Mutating a minibinder against bacterioferritin

The starting design was an 81-residue minibinder that laid two of its helices against a largely helical face of bacterioferritin, a bacterial iron-storage protein. All structures and outcomes here came from computation, not from laboratory measurement.

Target sequence: MRGHQEVVEALNAILSAELAAINQYYVHYKMCENWGYSKLAGKKREESLEEMRDADHLIERILFLGGVPNMQRMNPVCVGEDPIEQHRLDLEMELEATKRLNEAIRLSHENGDNGTRHLLEEMLESEESSVDWLEAQLGIVEKIGEAAYLAEQM

Starting binder sequence: GDDDDDDDDEEDEERIKQLVQLVEYLLSMFEFLVDNNDPADFIFLILKLIGIVVEAIAKIGDYEAAAKYAEQAKEILAKWQ

Structure prediction before any mutation:
């Protein structure tokens, strides 16, 4: 019982972060679209949809474990005022997500919950892919400058 | 009856309260997406998520709440082309 409660609590903490991530990527998608950076808008849109699919799987898993998915306190939604700040905020959010997922993976393993561990490992791979992409974008900005980077994102 | 007044009823009431908070949040997001005429992928994903939570409410036994939120989702969807 205590082990199941700890896993469900960890999943709800991840769910709260996923709900905030949906909104953060959605707002950044709309802002990039408004500015005319169509390639960035497309990428942020896809990230928002991926977070929504993750929330779906989390809710199903919480219910399967006999827990209750809930909206305790939604994690902050951090909106960047330009695309470079947006990348930095999204990277910070994704790095926090990887830390949270790794802790929940460990907890799931310790409680013998390999079904949850498997779900979280798949989510972790997706979040790590997002981190890799964001780090690459920020690296490109550093090398060629903001104006040249944004010209390629139209 | 004494069977209806046990601790399970209080636990179920708290579970339903938490699920209601979640479904109301999801419905608010769904209505926002519909009002902005957002792409179908967003609309279908959020609607699926609402359906999962509504089903959970029904499984606990609050069929009136489940029906209420299912109808709200249907009304919001009707505004979407």
């Amino acid at each position: 019982m205590r082990g199941h409660q700890e896993v469900v609590e960890a999943l709800n903490a991840i769910l709260s972060a996923e709900l905030a991530a949906i909104n953060q990527y959605y707002v950044h998608y709309k802002m990039c679209e408004n500015w005319g950076y169509s390639k960035l808008a497309g990428k942020k849109r896809e990230e928002s949809l991926e977070e929504m699919r993750d929330a779906d799987h989390l809710i199903e898993r919480i219910l399967f474990l006999g827990g209750v998915p809930n909206m305790q306190r939604m994690n902050p939604v951090c909106v960047g005022e330009d695309p470079i700040e947006q990348h930095r905020l999204d990277l910070e959010m994704e790095l926090e997500a990887t830390k949270r997922l790794n802790e929940a993976i460990r907890l799931s393993h310790e409680n013998g919950d390999n079904g949850t561990r498997h779900l979280l490992e798949e989510m972790l791979e997706s979040e790590e892919s997002s981190v890799d992409w964001l780090e690459a974008q920020l690296g490109i900005v550093e090398k060629i400058g903001e104006a040249a980077y944004l010209a390629e994102q139209m | 009856g004494d069977d209806d007044d046990d601790d399970d009823d209080e636990e179920d009431e708290e579970r339903i309260k938490q699920l209601v908070q979640l479904v109301e949040y999801l419905l608010s997001m769904f209505e926002f997406l519909v009002d902005n005429n957002d792409p179908a992928d967003f609309i279908f994903l959020i609607l699926k998520l609402i359906g999962i939570v509504v089903e959970a409410i029904a499984k606990i036994g609050d069929y009136e709440a489940a029906a209420k939120y299912a109808e709200q989702a249907k009304e919001i969807l009707a505004k979407w082309q």

The binder's first helix ran from a target loop around V68 and P69, past target M71, to target Y26. In the binder loop that followed, D38 hydrogen-bonded to target Y26 and formed a salt bridge with target K30. The second helix then tracked along the target helix running from R45 to L63. Each variant was made from, and compared with, the incumbent, meaning the best design so far.

The first mutation, L45H, replaced a leucine in the binder's second helix that rested against target L49, M52 and R53. The L45H form was predicted to grip the target far less tightly. It could not be placed with confidence, but a polar imidazole ring probably suited this mostly nonpolar contact poorly.

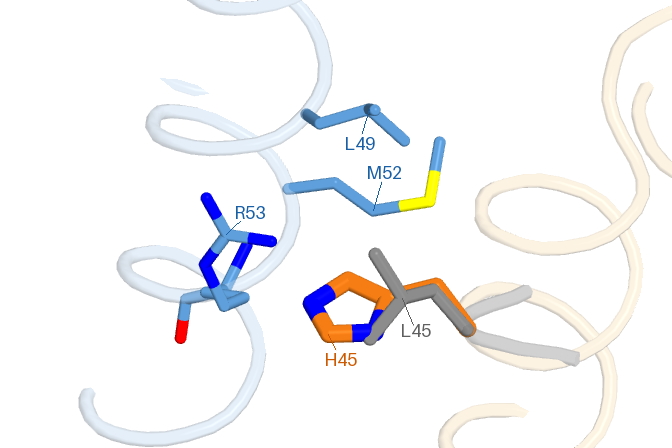
L45H overlaid on the incumbent's pose near target L49, M52 and R53, with the old side chain gray, the new one orange and target residues blue. Throughout, dashed lines are the polar contacts of just the one model drawn; the text goes by what most predictions agree on, which may be fewer bonds.

Next, R15Y changed a first-helix arginine lying against target V68, while D41A changed a second-helix aspartate that formed a salt bridge with target R45 and touched target L49. The pair greatly weakened predicted affinity. No reliable pose emerged. Alanine cannot form the salt bridge, but this variant alone could not apportion the loss.

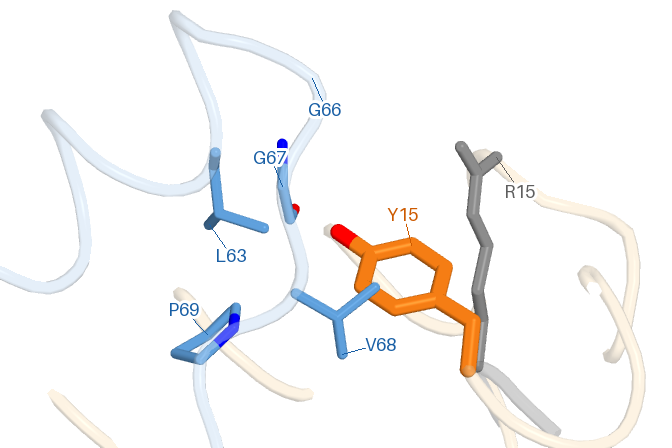
R15Y overlaid on the incumbent's pose near target L63, V68 and P69.

Y25F removed the hydroxyl from a first-helix tyrosine that contacted target L19, M71 and M74 and hydrogen-bonded to target N23. Predicted affinity was diminished relative to the incumbent. Phenylalanine kept the nonpolar contacts but lost the bond to N23, suggesting that the hydroxyl made a contribution of its own.

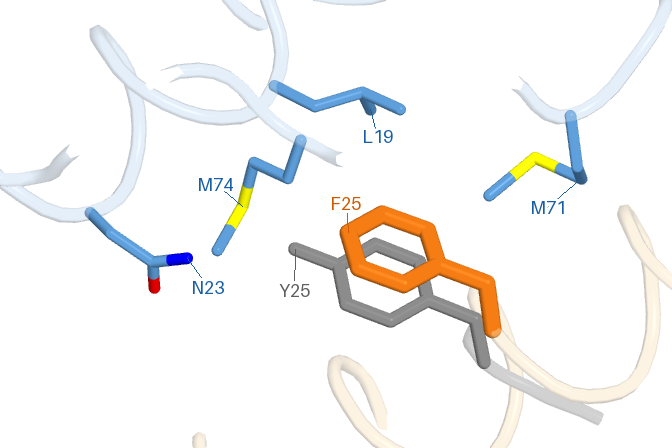
Y25F with target L19, N23, M71 and M74.

Q21F and A56Y placed aromatic rings at a first-helix position that grazed target M71 and a second-helix position that met target L63. Following these mutations, computed affinity decreased. The new contacts were uncertain. Tyrosine may have crowded a space that suited alanine, although either mutation could have been responsible.

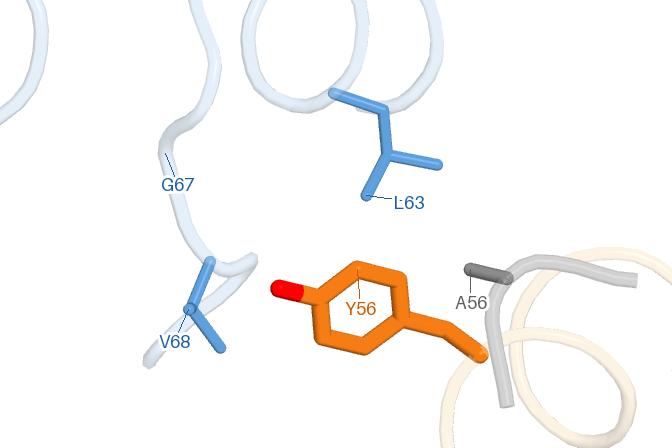
A56Y with target L63, G67 and V68.

R15Y was then made alone, again replacing the arginine beside target V68. This form was predicted to hold the target far less tightly, so the mutation was harmful even without D41A. With no dependable pose, the cause stayed unclear, though a rigid ring may have fitted the target loop less readily than a flexible arginine.

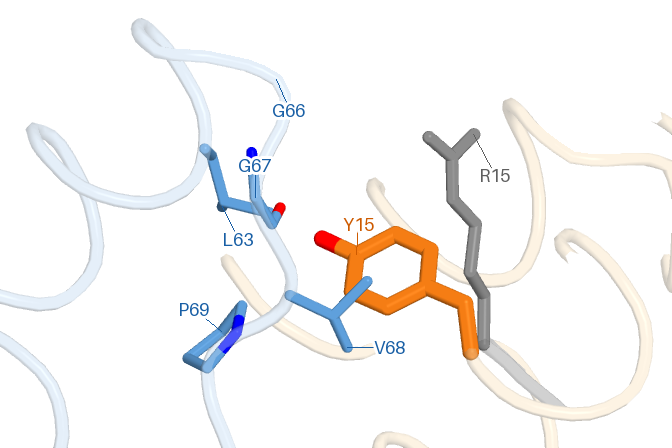
R15Y superimposed on the incumbent's pose beside target G66, G67, V68 and P69.

P39L exchanged the binder's loop proline, which touched target R45, for leucine. The change sharply weakened modelled affinity and left the binder's placement unresolved. Proline restricts the backbone, and leucine may have loosened the turn into the second helix without offering anything in return.

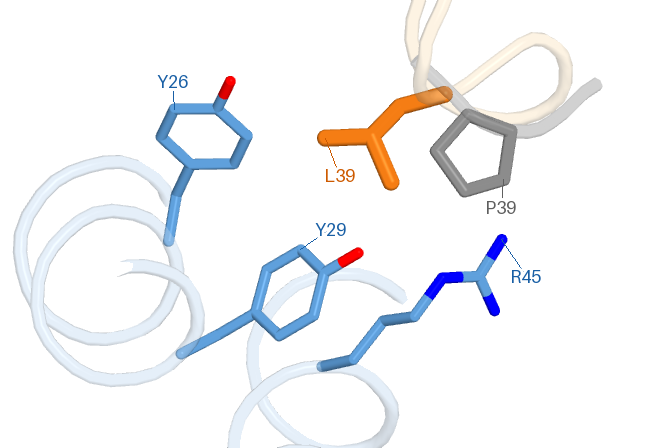
P39L with target Y26, Y29 and R45.

P39Q altered the same proline beside target R45, together with L49Y at a second-helix leucine that lay against target A55, D56 and I59. Predicted affinity stood far below the incumbent's. No trustworthy arrangement was found, so an altered loop, an oversized ring at binder position 49, or both remained possible causes.

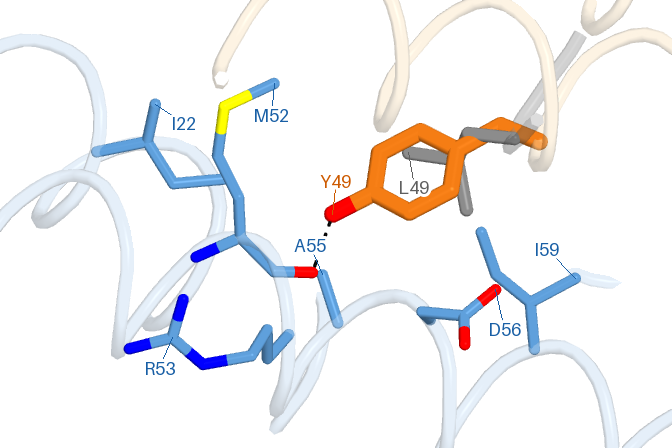
Binder L49Y with target I22, M52, A55, D56 and I59.

P39Y, again at the proline touching target R45, was paired with F42M. Binder F42, early in the second helix, had nestled among target Y26, Y29, R45, S48, L49 and M52. Following both mutations, predicted affinity was roughly maintained, and the incumbent stayed. The methionine reached only target L49 and M52, but the new tyrosine contacted target Y26, R45, S48 and L49 and hydrogen-bonded to the backbone of target R45 and L49. Binder I46 also met target M52, while binder D38 stopped packing against target Y26. One aromatic ring seemed to have taken over much of the other's job.

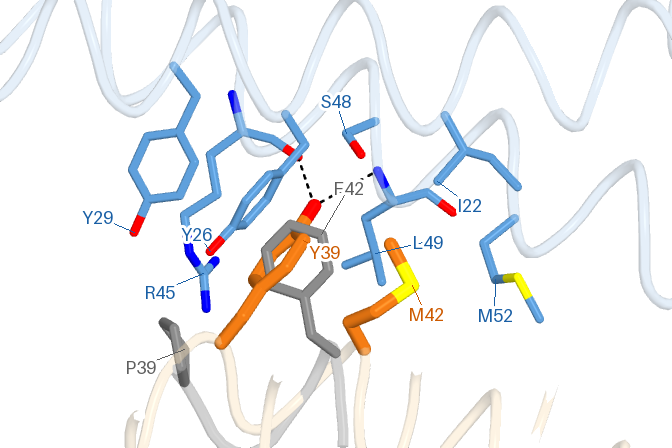
F42M and P39Y with target Y26, Y29, R45, S48, L49 and M52.

L19R put arginine in place of a leucine in the binder's first helix that touched target V68 and P69. The L19R form was expected to grip far less tightly. Its contacts could not be assigned, but setting a charge against valine and proline probably cost favorable hydrophobic packing.

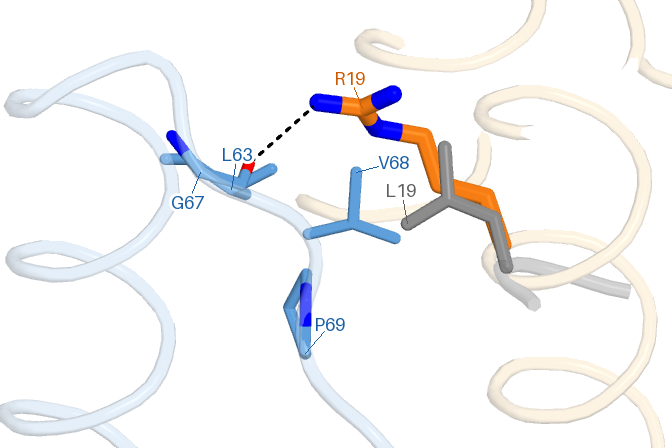
Binder L19R with target L63, G67, V68 and P69.

D41N turned the aspartate that paired with target R45 and touched target L49 into a neutral amide. This greatly weakened predicted affinity, and no pose was convincing. Because asparagine is nearly the same shape as aspartate, the result pointed to the negative charge, probably through its salt bridge.

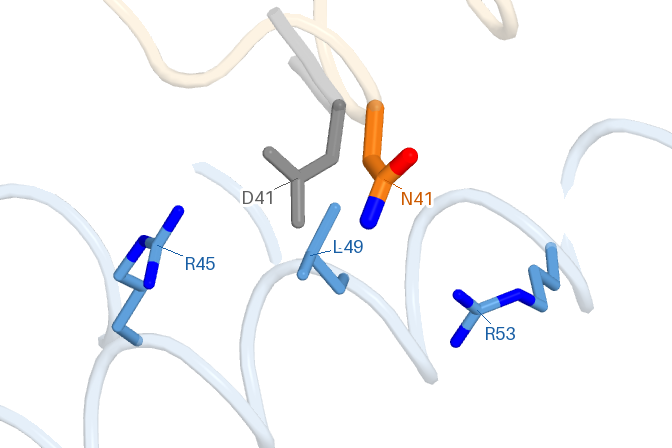
D41N with target R45, L49 and R53.

L45V and A56G shortened two second-helix residues, the leucine against target L49, M52 and R53 and the alanine against target L63. Computed affinity was lower than the incumbent's, with the binding geometry in doubt. Both mutations removed nonpolar surface and introduced residues less favorable to a helix, so either might have contributed.

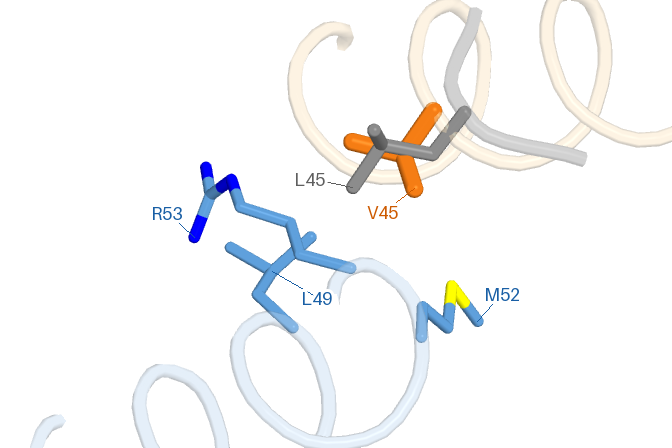
L45V with target L49, M52 and R53.

E31Q neutralized a first-helix glutamate that had no consistent contact with the target. Predicted affinity afterward was about the same, and the mutation was not kept. Glutamine found no lasting partner either, which suggested that this charge mattered little to the interface.

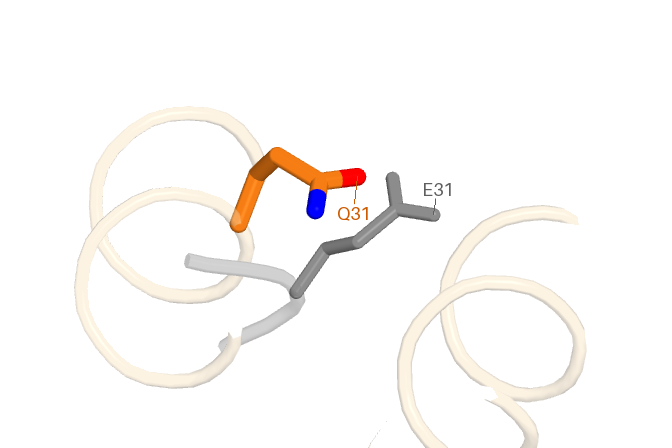
E31Q, with no target residue near enough to draw.

Q18M changed a first-helix glutamine lying against target V68 and N70, and L49R changed the binder leucine against target A55, D56 and I59. This form was predicted to hold the target much less tightly, and it could not be positioned reliably. Burying arginine may have been costly despite the nearby target D56, but neither mutation was tested alone.

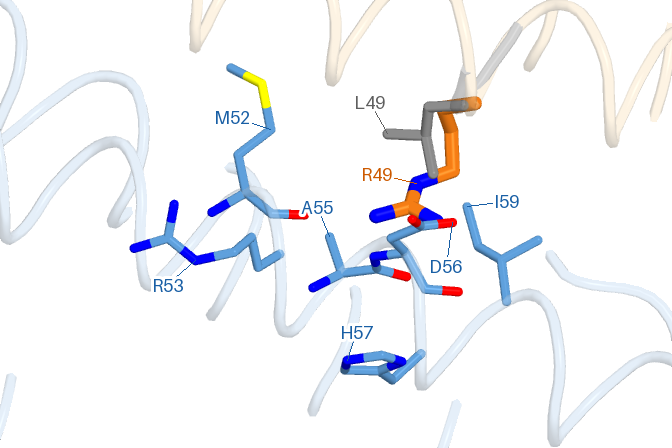
Binder L49R overlaid on the incumbent's pose near target M52, A55, D56 and I59.

L45I swapped the leucine touching target L49, M52 and R53 for its isomer. The swap weakened predicted affinity. Isoleucine retained only target M52, probably because branching next to the backbone put its bulk in a different place. Together with the histidine and valine variants, this suggested that the site favored leucine's shape as well as its hydrophobicity.

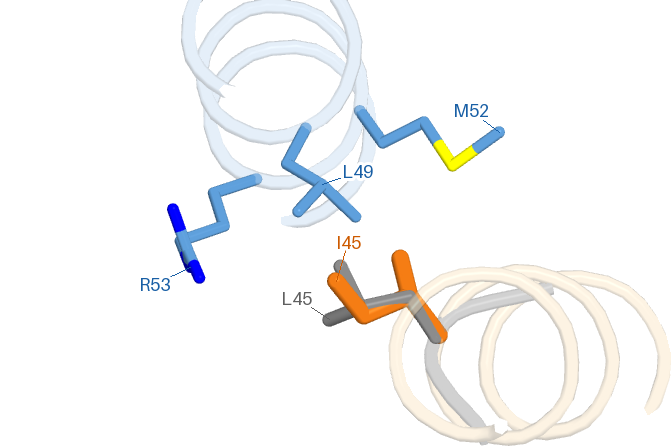
L45I with target L49, M52 and R53.

L49M replaced the binder leucine on target A55, D56 and I59 with methionine. Predicted affinity was greatly improved, and this variant became the incumbent. Methionine kept those neighbors and also reached target M52, while binder K48 gained a salt bridge with target E60. A slender, flexible, uncharged chain plausibly fitted here better than branched leucine, without the bulk of tyrosine or the charge of arginine.

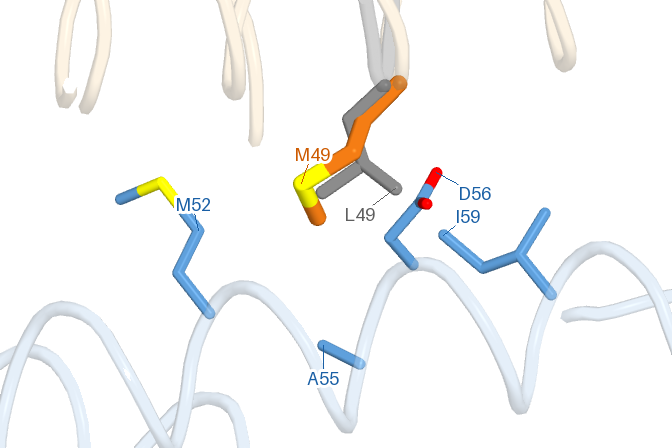
Binder L49M with target M52, A55, D56 and I59.

With L49M carried forward, Q21M replaced the glutamine that skimmed target M71. Modelled affinity was essentially maintained, and the incumbent was unchanged. Methionine likewise only brushed target M71, so the position seemed too peripheral to reward added hydrophobicity.

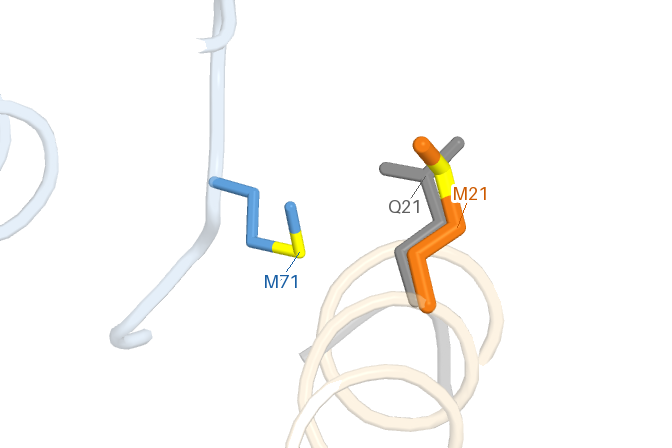
Q21M with target M71.

Q21P changed that same glutamine near target M71, while L77Y changed a third-helix leucine with no stable target contact. The resulting form was predicted to grip less tightly. Proline still only grazed target M71, the tyrosine made no steady contact, and binder Q18 gained a hydrogen bond to target N70. These contacts did not explain the loss. Proline may have strained the first helix, though L77Y could also have affected the fold.

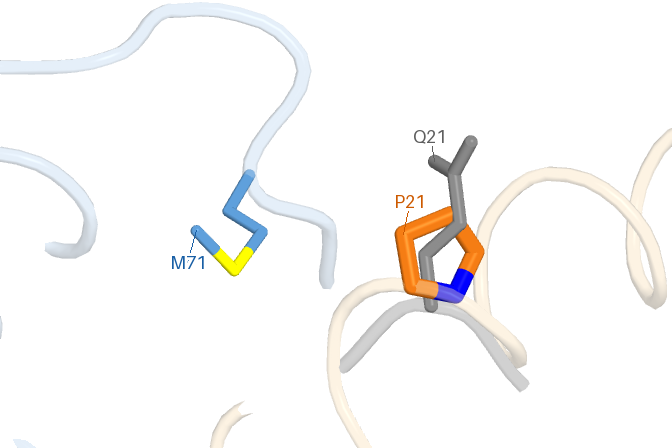
Q21P with target M71.

F32M replaced a first-helix phenylalanine against target Y26, and I52T replaced a second-helix isoleucine against target E60. Together they improved predicted affinity, and both joined L49M in the new incumbent. Binder M32 still lay against target Y26, whereas binder T52 only lightly touched target I59, E60 and L63. Elsewhere, binder Y25 gained a hydrogen bond to the backbone of target L19, and binder N36 gained one to target Y26. Slimmer side chains may have let the helices settle into these bonds, but the benefit could not be assigned to either mutation.

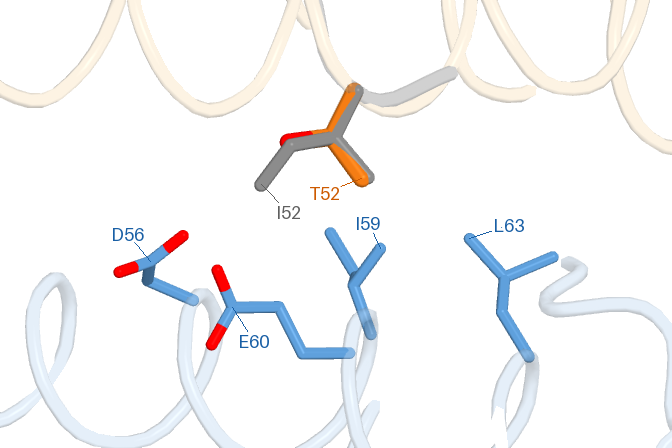
I52T with target D56, I59, E60 and L63.

F42Y added a hydroxyl to the ring then contacting target Y26, R45, S48, L49 and M52, and M49W enlarged the methionine then touching target M52, A55 and D56. Following these mutations, predicted affinity fell steeply. Tyrosine hydrogen-bonded to target S48 but lost target R45, while tryptophan added target I59 and M71 and a hydrogen bond to target D56. The binder also shifted, separating its Q18, L19 and L22 from target N70, P69 and I59, respectively. The added bulk probably won local contacts at the expense of the first helix's seating.

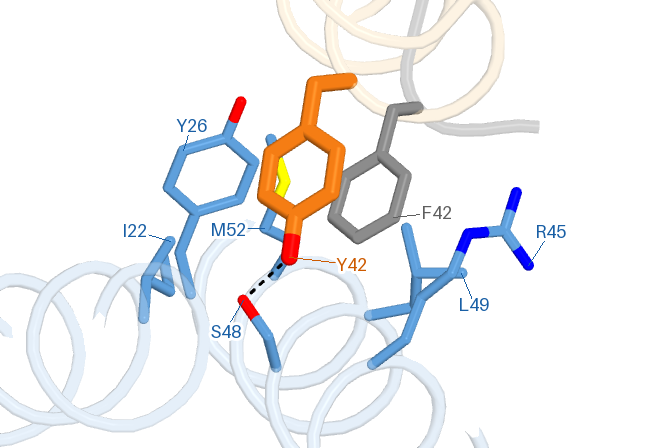
F42Y with target Y26, R45, S48, L49 and M52.

The best design overall carried F32M, L49M and I52T. It was predicted to bind far better than the starting design, with a confidently modelled interface.

Final binder sequence: GDDDDDDDDEEDEERIKQLVQLVEYLLSMFEMLVDNNDPADFIFLILKMIGTVVEAIAKIGDYEAAAKYAEQAKEILAKWQ

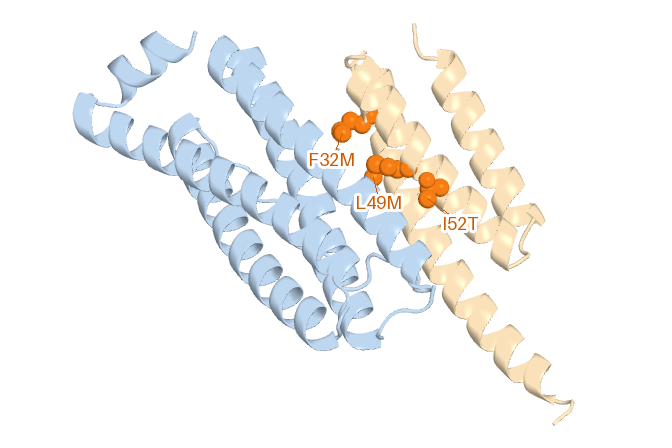
The whole final complex, with the target pale blue, the binder pale orange and the side chains that differ from the start as orange spheres.

Against this target, the predictions favored closely fitted nonpolar side chains along the binder's second helix: phenylalanine at 42 between target Y26 and M52, leucine at 45 against target M52 and R53, and above all methionine at 49 against target M52, A55 and D56. Losing the ring at 42 was tolerated when tyrosine at 39 accompanied it. Complementary charges flanked this core, with binder D41 facing target R45 and binder K48 facing target D56 and E60. On the first helix, the predictions favored arginine at 15 and leucine at 19 against the target loop, and tyrosine at 25 with its hydroxyl available to target N23. Methionine at 32 and threonine at 52 were favored as a pair, while binder positions 21 and 31 offered no gain in the variants tried.

The predictions argued against charge at binder position 19, neutralizing 41, tyrosine at 15, leucine at 39, and histidine or isoleucine at 45. They also disfavored variants with large rings or arginine at 49, tyrosine or glycine at 56, or proline within the first helix, although that evidence came only from paired mutations.